# Nanobody mutations against a PilZ domain-containing protein

The target is a PilZ domain-containing protein from unclassified Acidobacteriota: MVPGKTTSRPATSPSRRLTSRVPTPGDVWVYWRCHGREDVSRVRDMSMGGLFIETSEPKDEGVRARLDFLVQEGQIRADAEVRHASSGIGLGLKFTALSEQDRPKLAALLTRLRAARNSH

The starting nanobody, numbered sequentially along its chain: EVQLQASGGGFVQPGGSLRLSCAASGAEMEIPEEGWFRQAPGKEREFVSAIGKLMDWYHYYADSVKGRFTISRDNSKNTVYLQMNSLRAEDTATYYCAWVMIGRIFRASIYWGQGTQVTVSS

Predicted structure:
Amino acid sequence: MVPGKTTSRPATSPSRRLTSRVPTPGDVWVYWRCHGREDVSRVRDMSMGGLFIETSEPKDEGVRARLDFLVQEGQIRADAEVRHASSGIGLGLKFTALSEQDRPKLAALLTRLRAARNSH
Amino acid sequence: EVQLQASGGGFVQPGGSLRLSCAASGAEMEIPEEGWFRQAPGKEREFVSAIGKLMDWYHYYADSVKGRFTISRDNSKNTVYLQMNSLRAEDTATYYCAWVMIGRIFRASIYWGQGTQVTVSS
């Protein structure tokens, strides 16, 4: 390890803090497009690596989608891939692209959501 | 049945202004988010702006329009407005208003209004 980098800090335990899912009931909505279809869904939970969206739209695993988050941190655009489909419940998506400009906004969103959850 | 009527489009020179309106009729459900989207020829529809009504008090803007466009709502008229200032050629598109409606079991659906054309050219 490079001296001066602390990967063993508590915030980077084995399940790195940025990959932890945080619940987002009612706070986060995403506009998504997939195979010529478009919709807006509530995000159930999310991390820096992915999200679960509530939808009854059936989508096969491996299908790609483009996302726009509707949040106060600013416009966050991402490409994602369906990794899990729960029929009638929703879709688990993994981010496959996120610009350098938008990555800090996503991190800020997650920080805010964790803070809001802890104050309740 | 919900009906959305978008209006206020037109032809304008670069630097000009337009105000779009989206009036709803027949609505009998809660509408947590209302927004504007646009589609230029040959491109995918893209998000422009949204305003939260029940679950979020913030106004949202695409980066490309922030500082130039302002979304607002008149609750007494059930109407959402998009004030567009400092218009540029790349703002040329069909503009759609949309509602996110939450049905039973907290499922969301998006409803699209008819588009209104905005053309910015000299």

Every structure and binding effect described here is predicted by computation rather than measured.

## A108E

Q: Would A108E be predicted to cost the starting design, our first template, some grip on the target?

A: Yes, its predicted grip loosens. Ala108, in the binder's CDR3, rests against target Trp29. Glutamate puts a charge in place of that small nonpolar contact, which may be costly in this template, but the candidate cannot be placed reliably enough to tell.

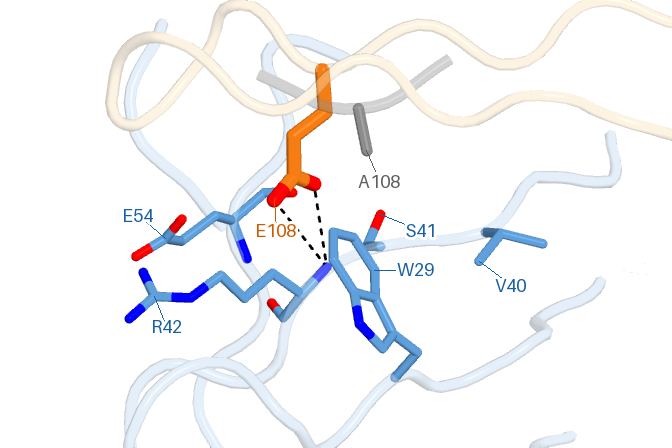
A108E near target Trp29 and Arg42, with the old side chain gray, the new one orange and target residues blue. The close-ups each come from a single predicted structure, whose polar contacts are dashed; the text counts only contacts that most of the models share.

## R107D

Q: What does R107D do to the modelled strength of the complex?

A: It weakens it. The binder's Arg107, also in CDR3, only grazes target Ser56, and reversing its charge leaves the binding position uncertain. So faint a contact does not explain the loss.

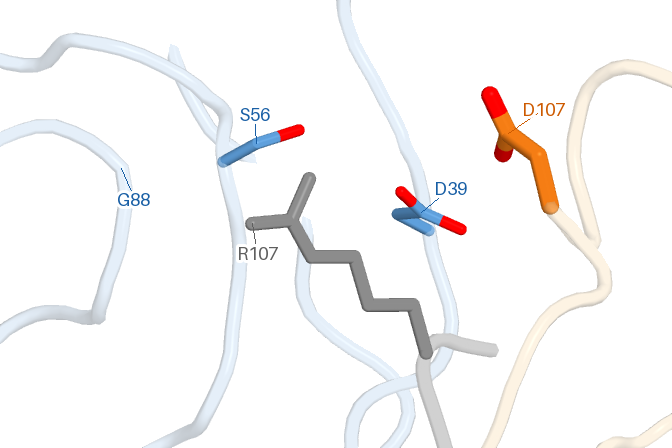
R107D laid onto the template's pose, with target Asp39, Ser56 and Gly88.

## F106I/S109N

Q: Is F106I/S109N worth pursuing for binding?

A: No, it is predicted to bind worse. Both CDR3 positions are peripheral: Phe106 brushes target Arg42 and Glu54, and Ser109 brushes target Asp39. The candidate has no dependable docking arrangement, and neither mutation can be singled out.

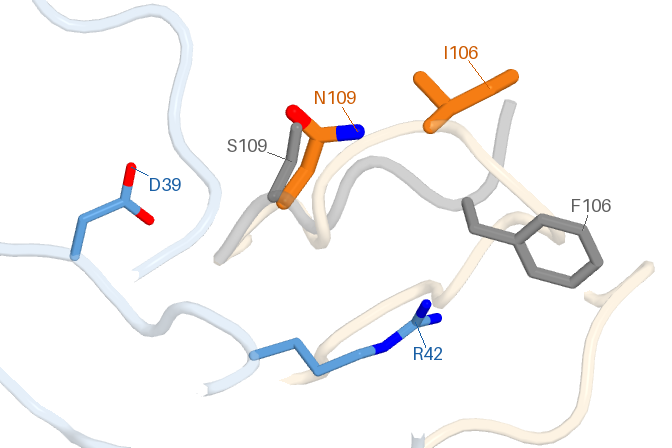
F106I/S109N laid onto the template's pose, with target Asp39 and Arg42.

## I110S

Q: What is the expected affinity change for I110S?

A: A decrease. The binder's Ile110 lies against Asp39 and Val40 on a target strand. Small, polar serine probably cannot cover that surface, although the new complex is too uncertain to confirm this.

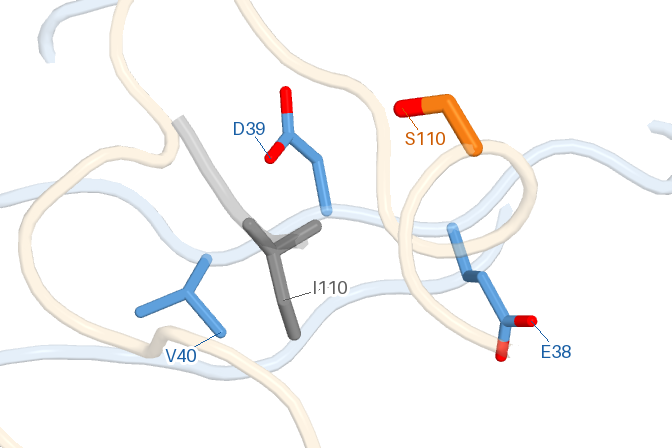
I110S laid onto the template's pose, with target Glu38, Asp39 and Val40.

## I102W/F106W/I110V

Q: Would I102W/F106W/I110V lose grip in the model?

A: Yes, its modelled grip loosens. Binder Ile102, which touches target Trp29, and the peripheral Phe106 both grow, while Ile110 shrinks over target Asp39 and Val40. Crowding or lost packing could be responsible, but again no trustworthy placement emerges.

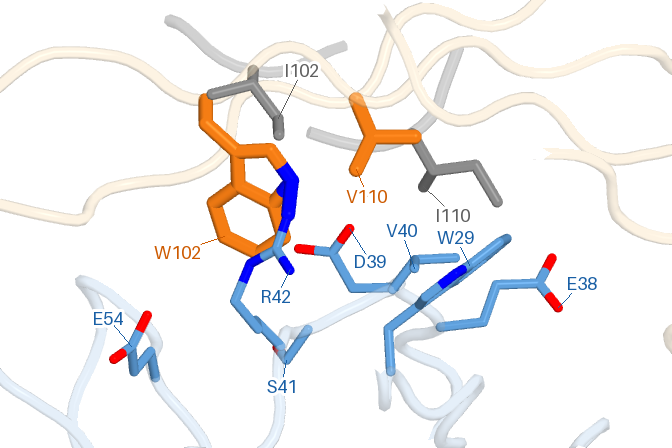
I102W and I110V with target residues including Trp29, Asp39 and Val40.

## E33L/I102R/I110L

Q: What does E33L/I102R/I110L do to the predicted strength of the complex?

A: It strengthens it greatly, and this candidate becomes the template. In CDR1, Glu33 hardly reaches target Trp29, whereas Leu33 settles against it, joined by binder Pro32. Leu110 keeps the contacts with target Asp39 and Val40, adds Tyr31, and makes a backbone hydrogen bond to Asp39. Arg102 gives up isoleucine's contact with Trp29 and finds no lasting partner. Better nonpolar coverage plausibly drives the gain, though no mutation is tested alone.

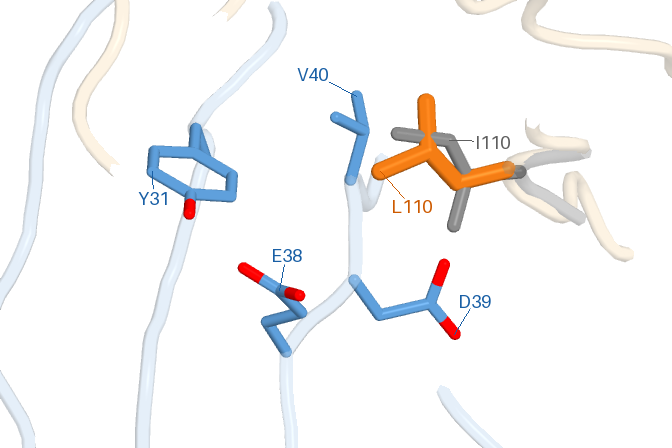
I110L with target Tyr31, Glu38, Asp39 and Val40.

## Y58R/S109G

Q: Is Y58R/S109G worth pursuing for binding?

A: No, its computed binding is far worse. Tyr58 in CDR2 leans on target Gln72, a contact arginine does not keep. Gly109, like serine, just skims target Asp39. The binder shifts, losing the hydrogen bond between its Arg45 and target Arg33, and the packing of its Tyr60 against target Leu70 and Val71. Tyr58 may steady this side of the interface, though a more flexible CDR3 could also contribute.

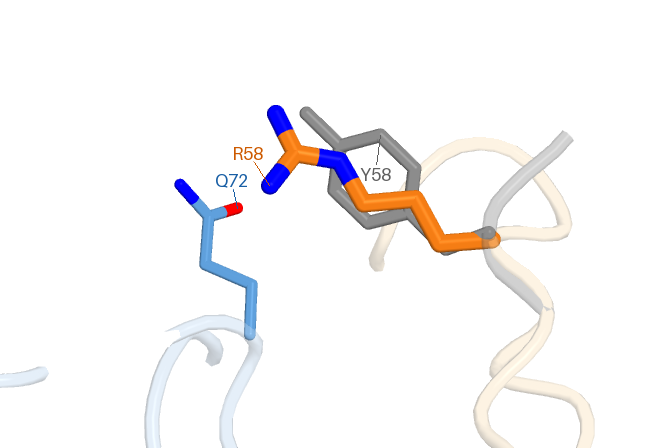
Y58R and target Gln72, with the old binder laid onto the new pose.

## V100F/R102F

Q: What is the expected affinity change for V100F/R102F?

A: A decrease. Val100 in CDR3 touches both target Trp29 and Val40, but the larger Phe100 keeps only Val40. Phe102 makes glancing contact with target Trp29 and Arg42, and binder Leu110 loses its hydrogen bond to target Asp39. The two rings seem to add bulk without improving the fit.

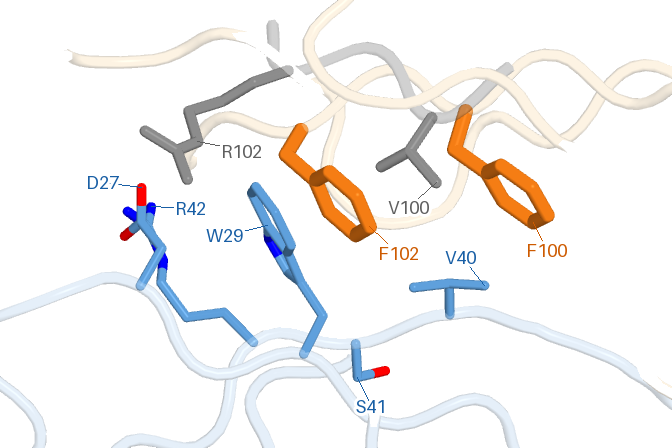
V100F/R102F with target residues including Trp29, Val40 and Arg42.

## L33H

Q: Would L33H be expected to lose grip on the target?

A: Yes, its predicted grip loosens sharply. His33 still meets target Trp29, yet binder Leu110 loses its hydrogen bond to target Asp39, and binder Trp112 parts from target Glu38. A flat, polar ring probably fits here less well than leucine, with effects that spread along the interface.

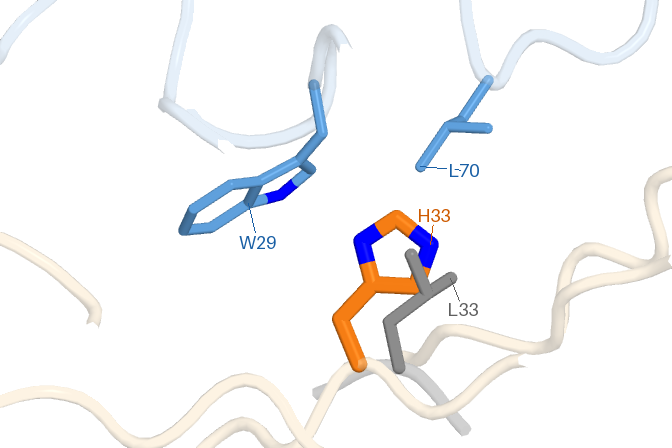
L33H with target Trp29 and Leu70.

## L33T/R107Y

Q: What does L33T/R107Y do to the computed strength of the complex?

A: It weakens it greatly. The shorter, more polar Thr33 loses hold of target Trp29. Arg107, which touches and hydrogen-bonds to target Ser56 in this template, becomes a tyrosine that lies against Thr55 and Ser56 and bonds to the Gly88 backbone. Binder Arg102 also ends up near the like-charged target Arg42. The new contacts apparently cannot offset these costs.

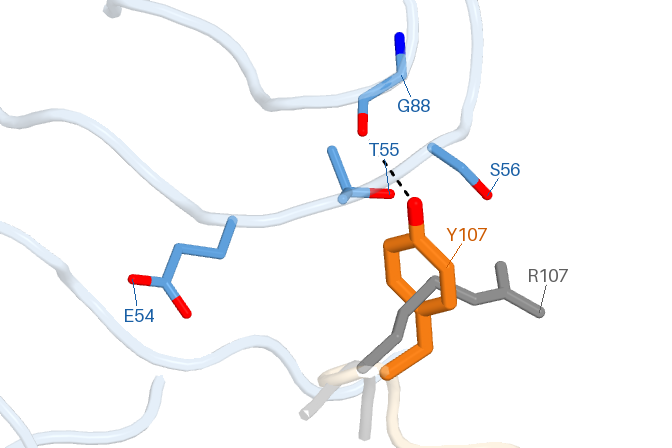
R107Y with target Glu54, Thr55, Ser56 and Gly88.

## G52E

Q: Is G52E worth pursuing for binding?

A: Yes, it is predicted to bind better, and it becomes the template. Gly52 in CDR2 makes no lasting target contact, while glutamate reaches far enough to hydrogen-bond with target Trp29, whose ring NH is a natural donor. This may outweigh repulsion from the nearby target Asp27.

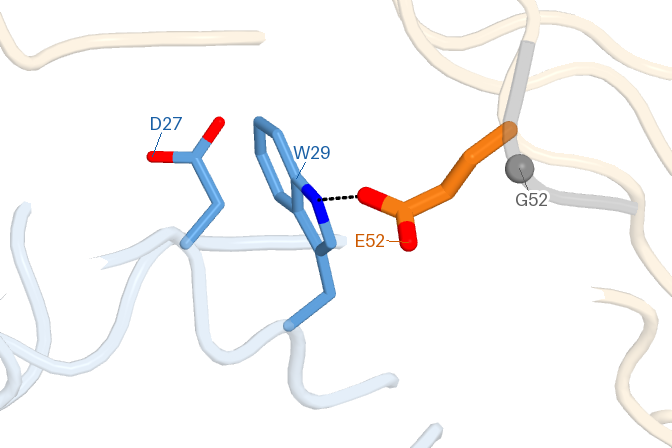
G52E with target Asp27 and Trp29.

## V100K/A108E

Q: What is the expected affinity change for V100K/A108E?

A: An increase, so both mutations join the template. Valine offers only nonpolar contact with target Trp29 and Val40. Lys100 still lies along Trp29, but also forms a salt bridge with target Asp39 and a hydrogen bond to the Val40 backbone. Glu108 trades alanine's Trp29 contact for a salt bridge with target Arg42, and binder Leu33 now reaches Val40.

Matched charges seem to outweigh the loss of the Glu52 and Leu110 hydrogen bonds and of binder Arg107's contact with target Thr55. A108E alone lowers predicted binding in the starting design, so its effect probably depends on its neighbors.

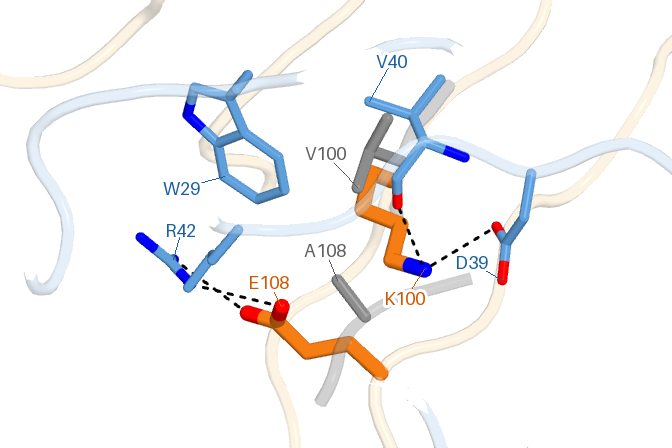
V100K/A108E with target Trp29, Asp39, Val40 and Arg42.

## P32L

Q: Would P32L be predicted to lose grip on the target?

A: No, its modelled grip stays about the same. Leucine rests on target Trp29 as proline does, suggesting that either nonpolar side chain serves at this CDR1 position. Framework Phe47 gains a contact with target Asp68, but the template is kept.

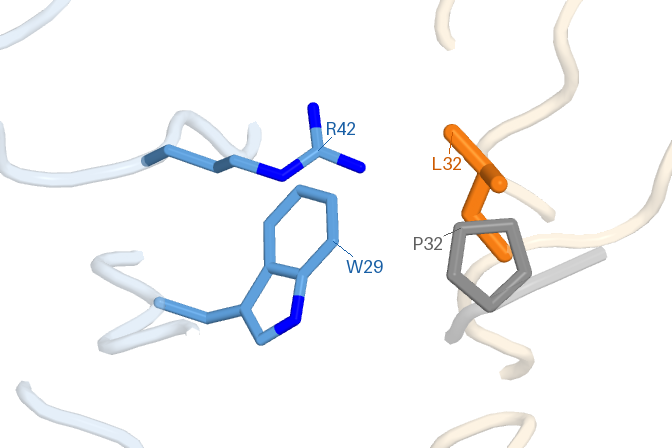
P32L with target Trp29 and Arg42.

## I31P

Q: What does I31P do to the modelled strength of the complex?

A: Nothing notable, so the template stays. Neither residue at this CDR1 position holds a target contact. Binder Glu52 regains its hydrogen bond to target Trp29, which suggests that the bond adds little in this template.

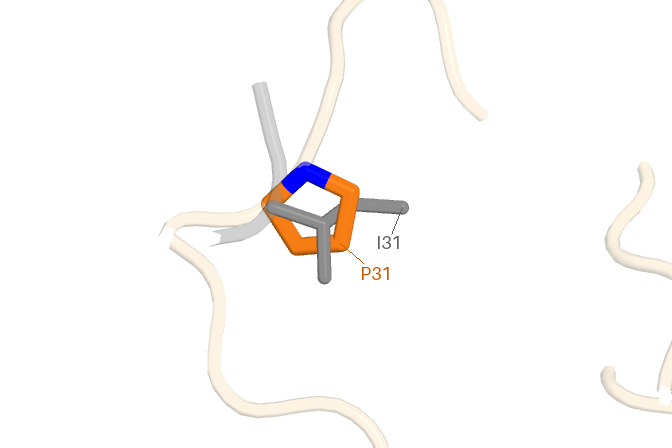
I31P, with no target residue close enough to be drawn.

## E52N/Y58S/K100H

Q: Is E52N/Y58S/K100H worth pursuing for binding?

A: No, it is predicted to bind far worse. Ser58 loses tyrosine's packing and hydrogen bond with target Gln72. His100 touches target Trp29 and Val40 and keeps the bond to the Val40 backbone, but lacks the Asp39 salt bridge.

There are gains too. Asn52 swaps a faint Trp29 contact for a bond to the target's Asp27 backbone, binder Met55 meets target Gly26 and Asp27, and Leu110 recovers its hydrogen bond. The losses at 58 and 100 probably dominate, in unknown shares.

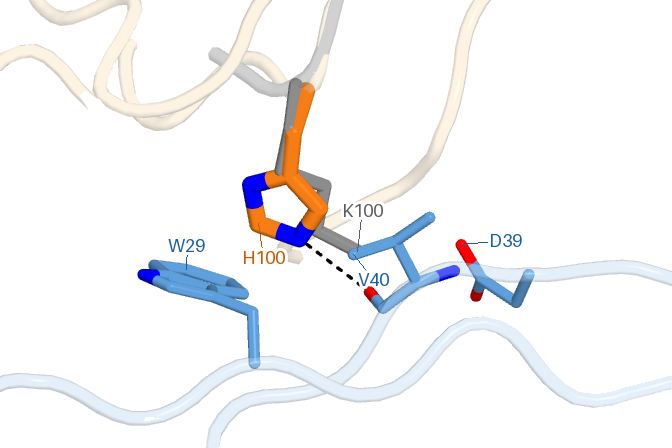
K100H with target Trp29, Asp39 and Val40.

## M29F/L33V/G103L

Q: What is the expected affinity change for M29F/L33V/G103L?

A: None to speak of, and the template is unchanged. Binder positions 29 and 103 stay clear of the target before and after. Val33 preserves leucine's contacts with target Trp29 and Val40, so a smaller aliphatic side chain appears adequate. Binder Phe47 again picks up target Asp68.

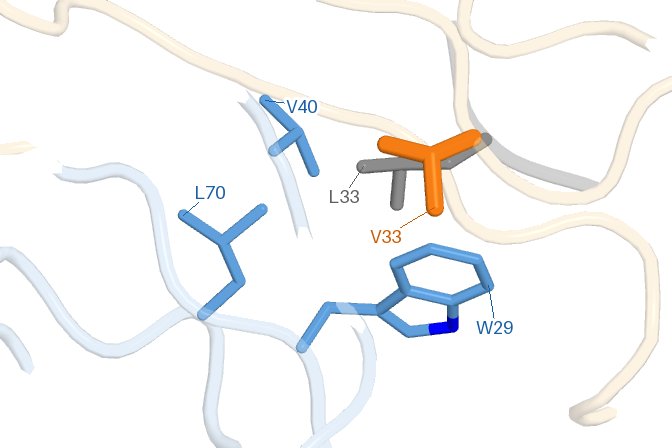
L33V with target Trp29, Val40 and Leu70.

## E30R/P32L/L33V

Q: Would E30R/P32L/L33V lose grip in the model?

A: No, its predicted grip is about the same, and the template stands. The charge reversal at binder position 30 lies off the interface, while Leu32 and Val33 keep target Trp29 covered and Val33 still meets Val40. The Phe47 contact with target Asp68 and the Glu52 bond to Trp29 return without evident benefit.

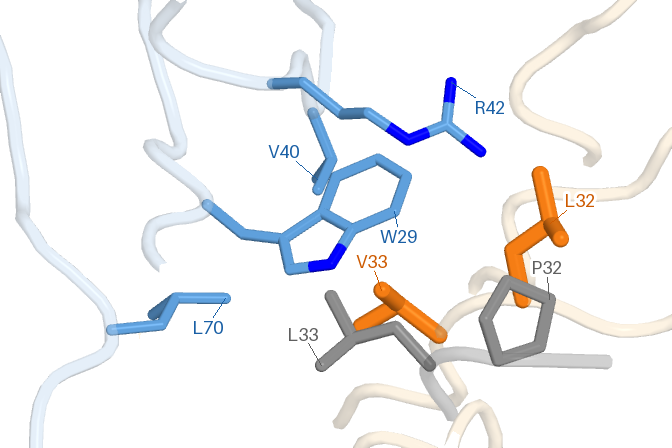
L33V and P32L with target Trp29, Val40, Arg42 and Leu70.

## L33K/Y58Q/E108R

Q: What does L33K/Y58Q/E108R do to the predicted strength of the complex?

A: It weakens it. Lys33 keeps target Trp29 but loses Val40, and Gln58 only brushes target Gln72, where tyrosine packs and hydrogen-bonds. Arg108 abandons the salt bridge with target Arg42 for one with Glu57 and a bond to the Glu38 backbone, close to the like-charged Arg37. Binder Phe47 gains target Asp68. Any of the three mutations could contribute to the drop.

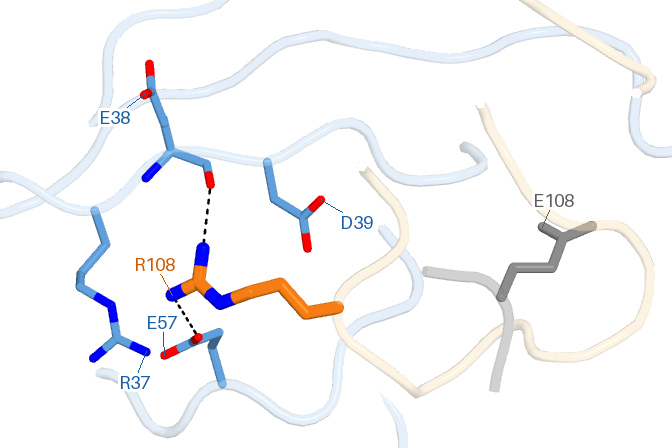
E108R with target Arg37, Glu38, Asp39 and Glu57, the old binder laid onto the new pose.

## The final design

The best design carries E33L/G52E/V100K/I102R/A108E/I110L. It is predicted to bind far better than the start, through a confidently modelled interface.

Its sequence is: EVQLQASGGGFVQPGGSLRLSCAASGAEMEIPLEGWFRQAPGKEREFVSAIEKLMDWYHYYADSVKGRFTISRDNSKNTVYLQMNSLRAEDTATYYCAWKMRGRIFRESLYWGQGTQVTVSS

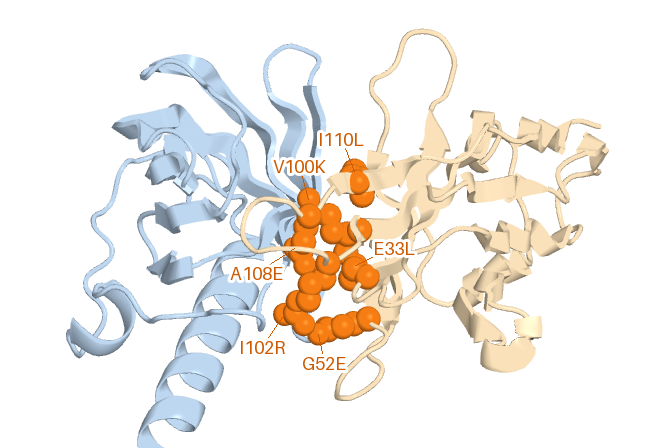
The whole final complex, with the target pale blue, the binder pale orange and the side chains that differ from the start as orange spheres.

## What this target wants from a binder

The predictions favor nonpolar cover for target Trp29 and Val40: proline or leucine at binder position 32, leucine or valine at 33, and leucine at 110. Around that patch they favor matched charges, with Lys100 facing target Asp39 and Glu108 facing Arg42, a pair introduced together. Glu52 improves predicted binding when added, although its hydrogen bond comes and goes.

In CDR2, the models favor keeping Tyr58 against target Gln72. The framework, never mutated here, carries much of the remaining interface. Binder Phe37, Phe47 and Tyr60 cover target Tyr31, Leu70 and Val71, and Trp112 lies against Glu38. Binder Glu44, Arg45 and Asp63 form salt bridges with target Arg66, Glu38 and the Arg77 and Lys105 pair, respectively.

The predictions argue against histidine at binder position 33 and serine at 110. Less directly, since other mutations accompany them, they disfavor threonine or lysine at 33, replacing Tyr58, rings at 100 and arginine at 108. The mutations tried at binder positions 29, 30, 31 and 103 make no lasting target contact and bring no predicted gain.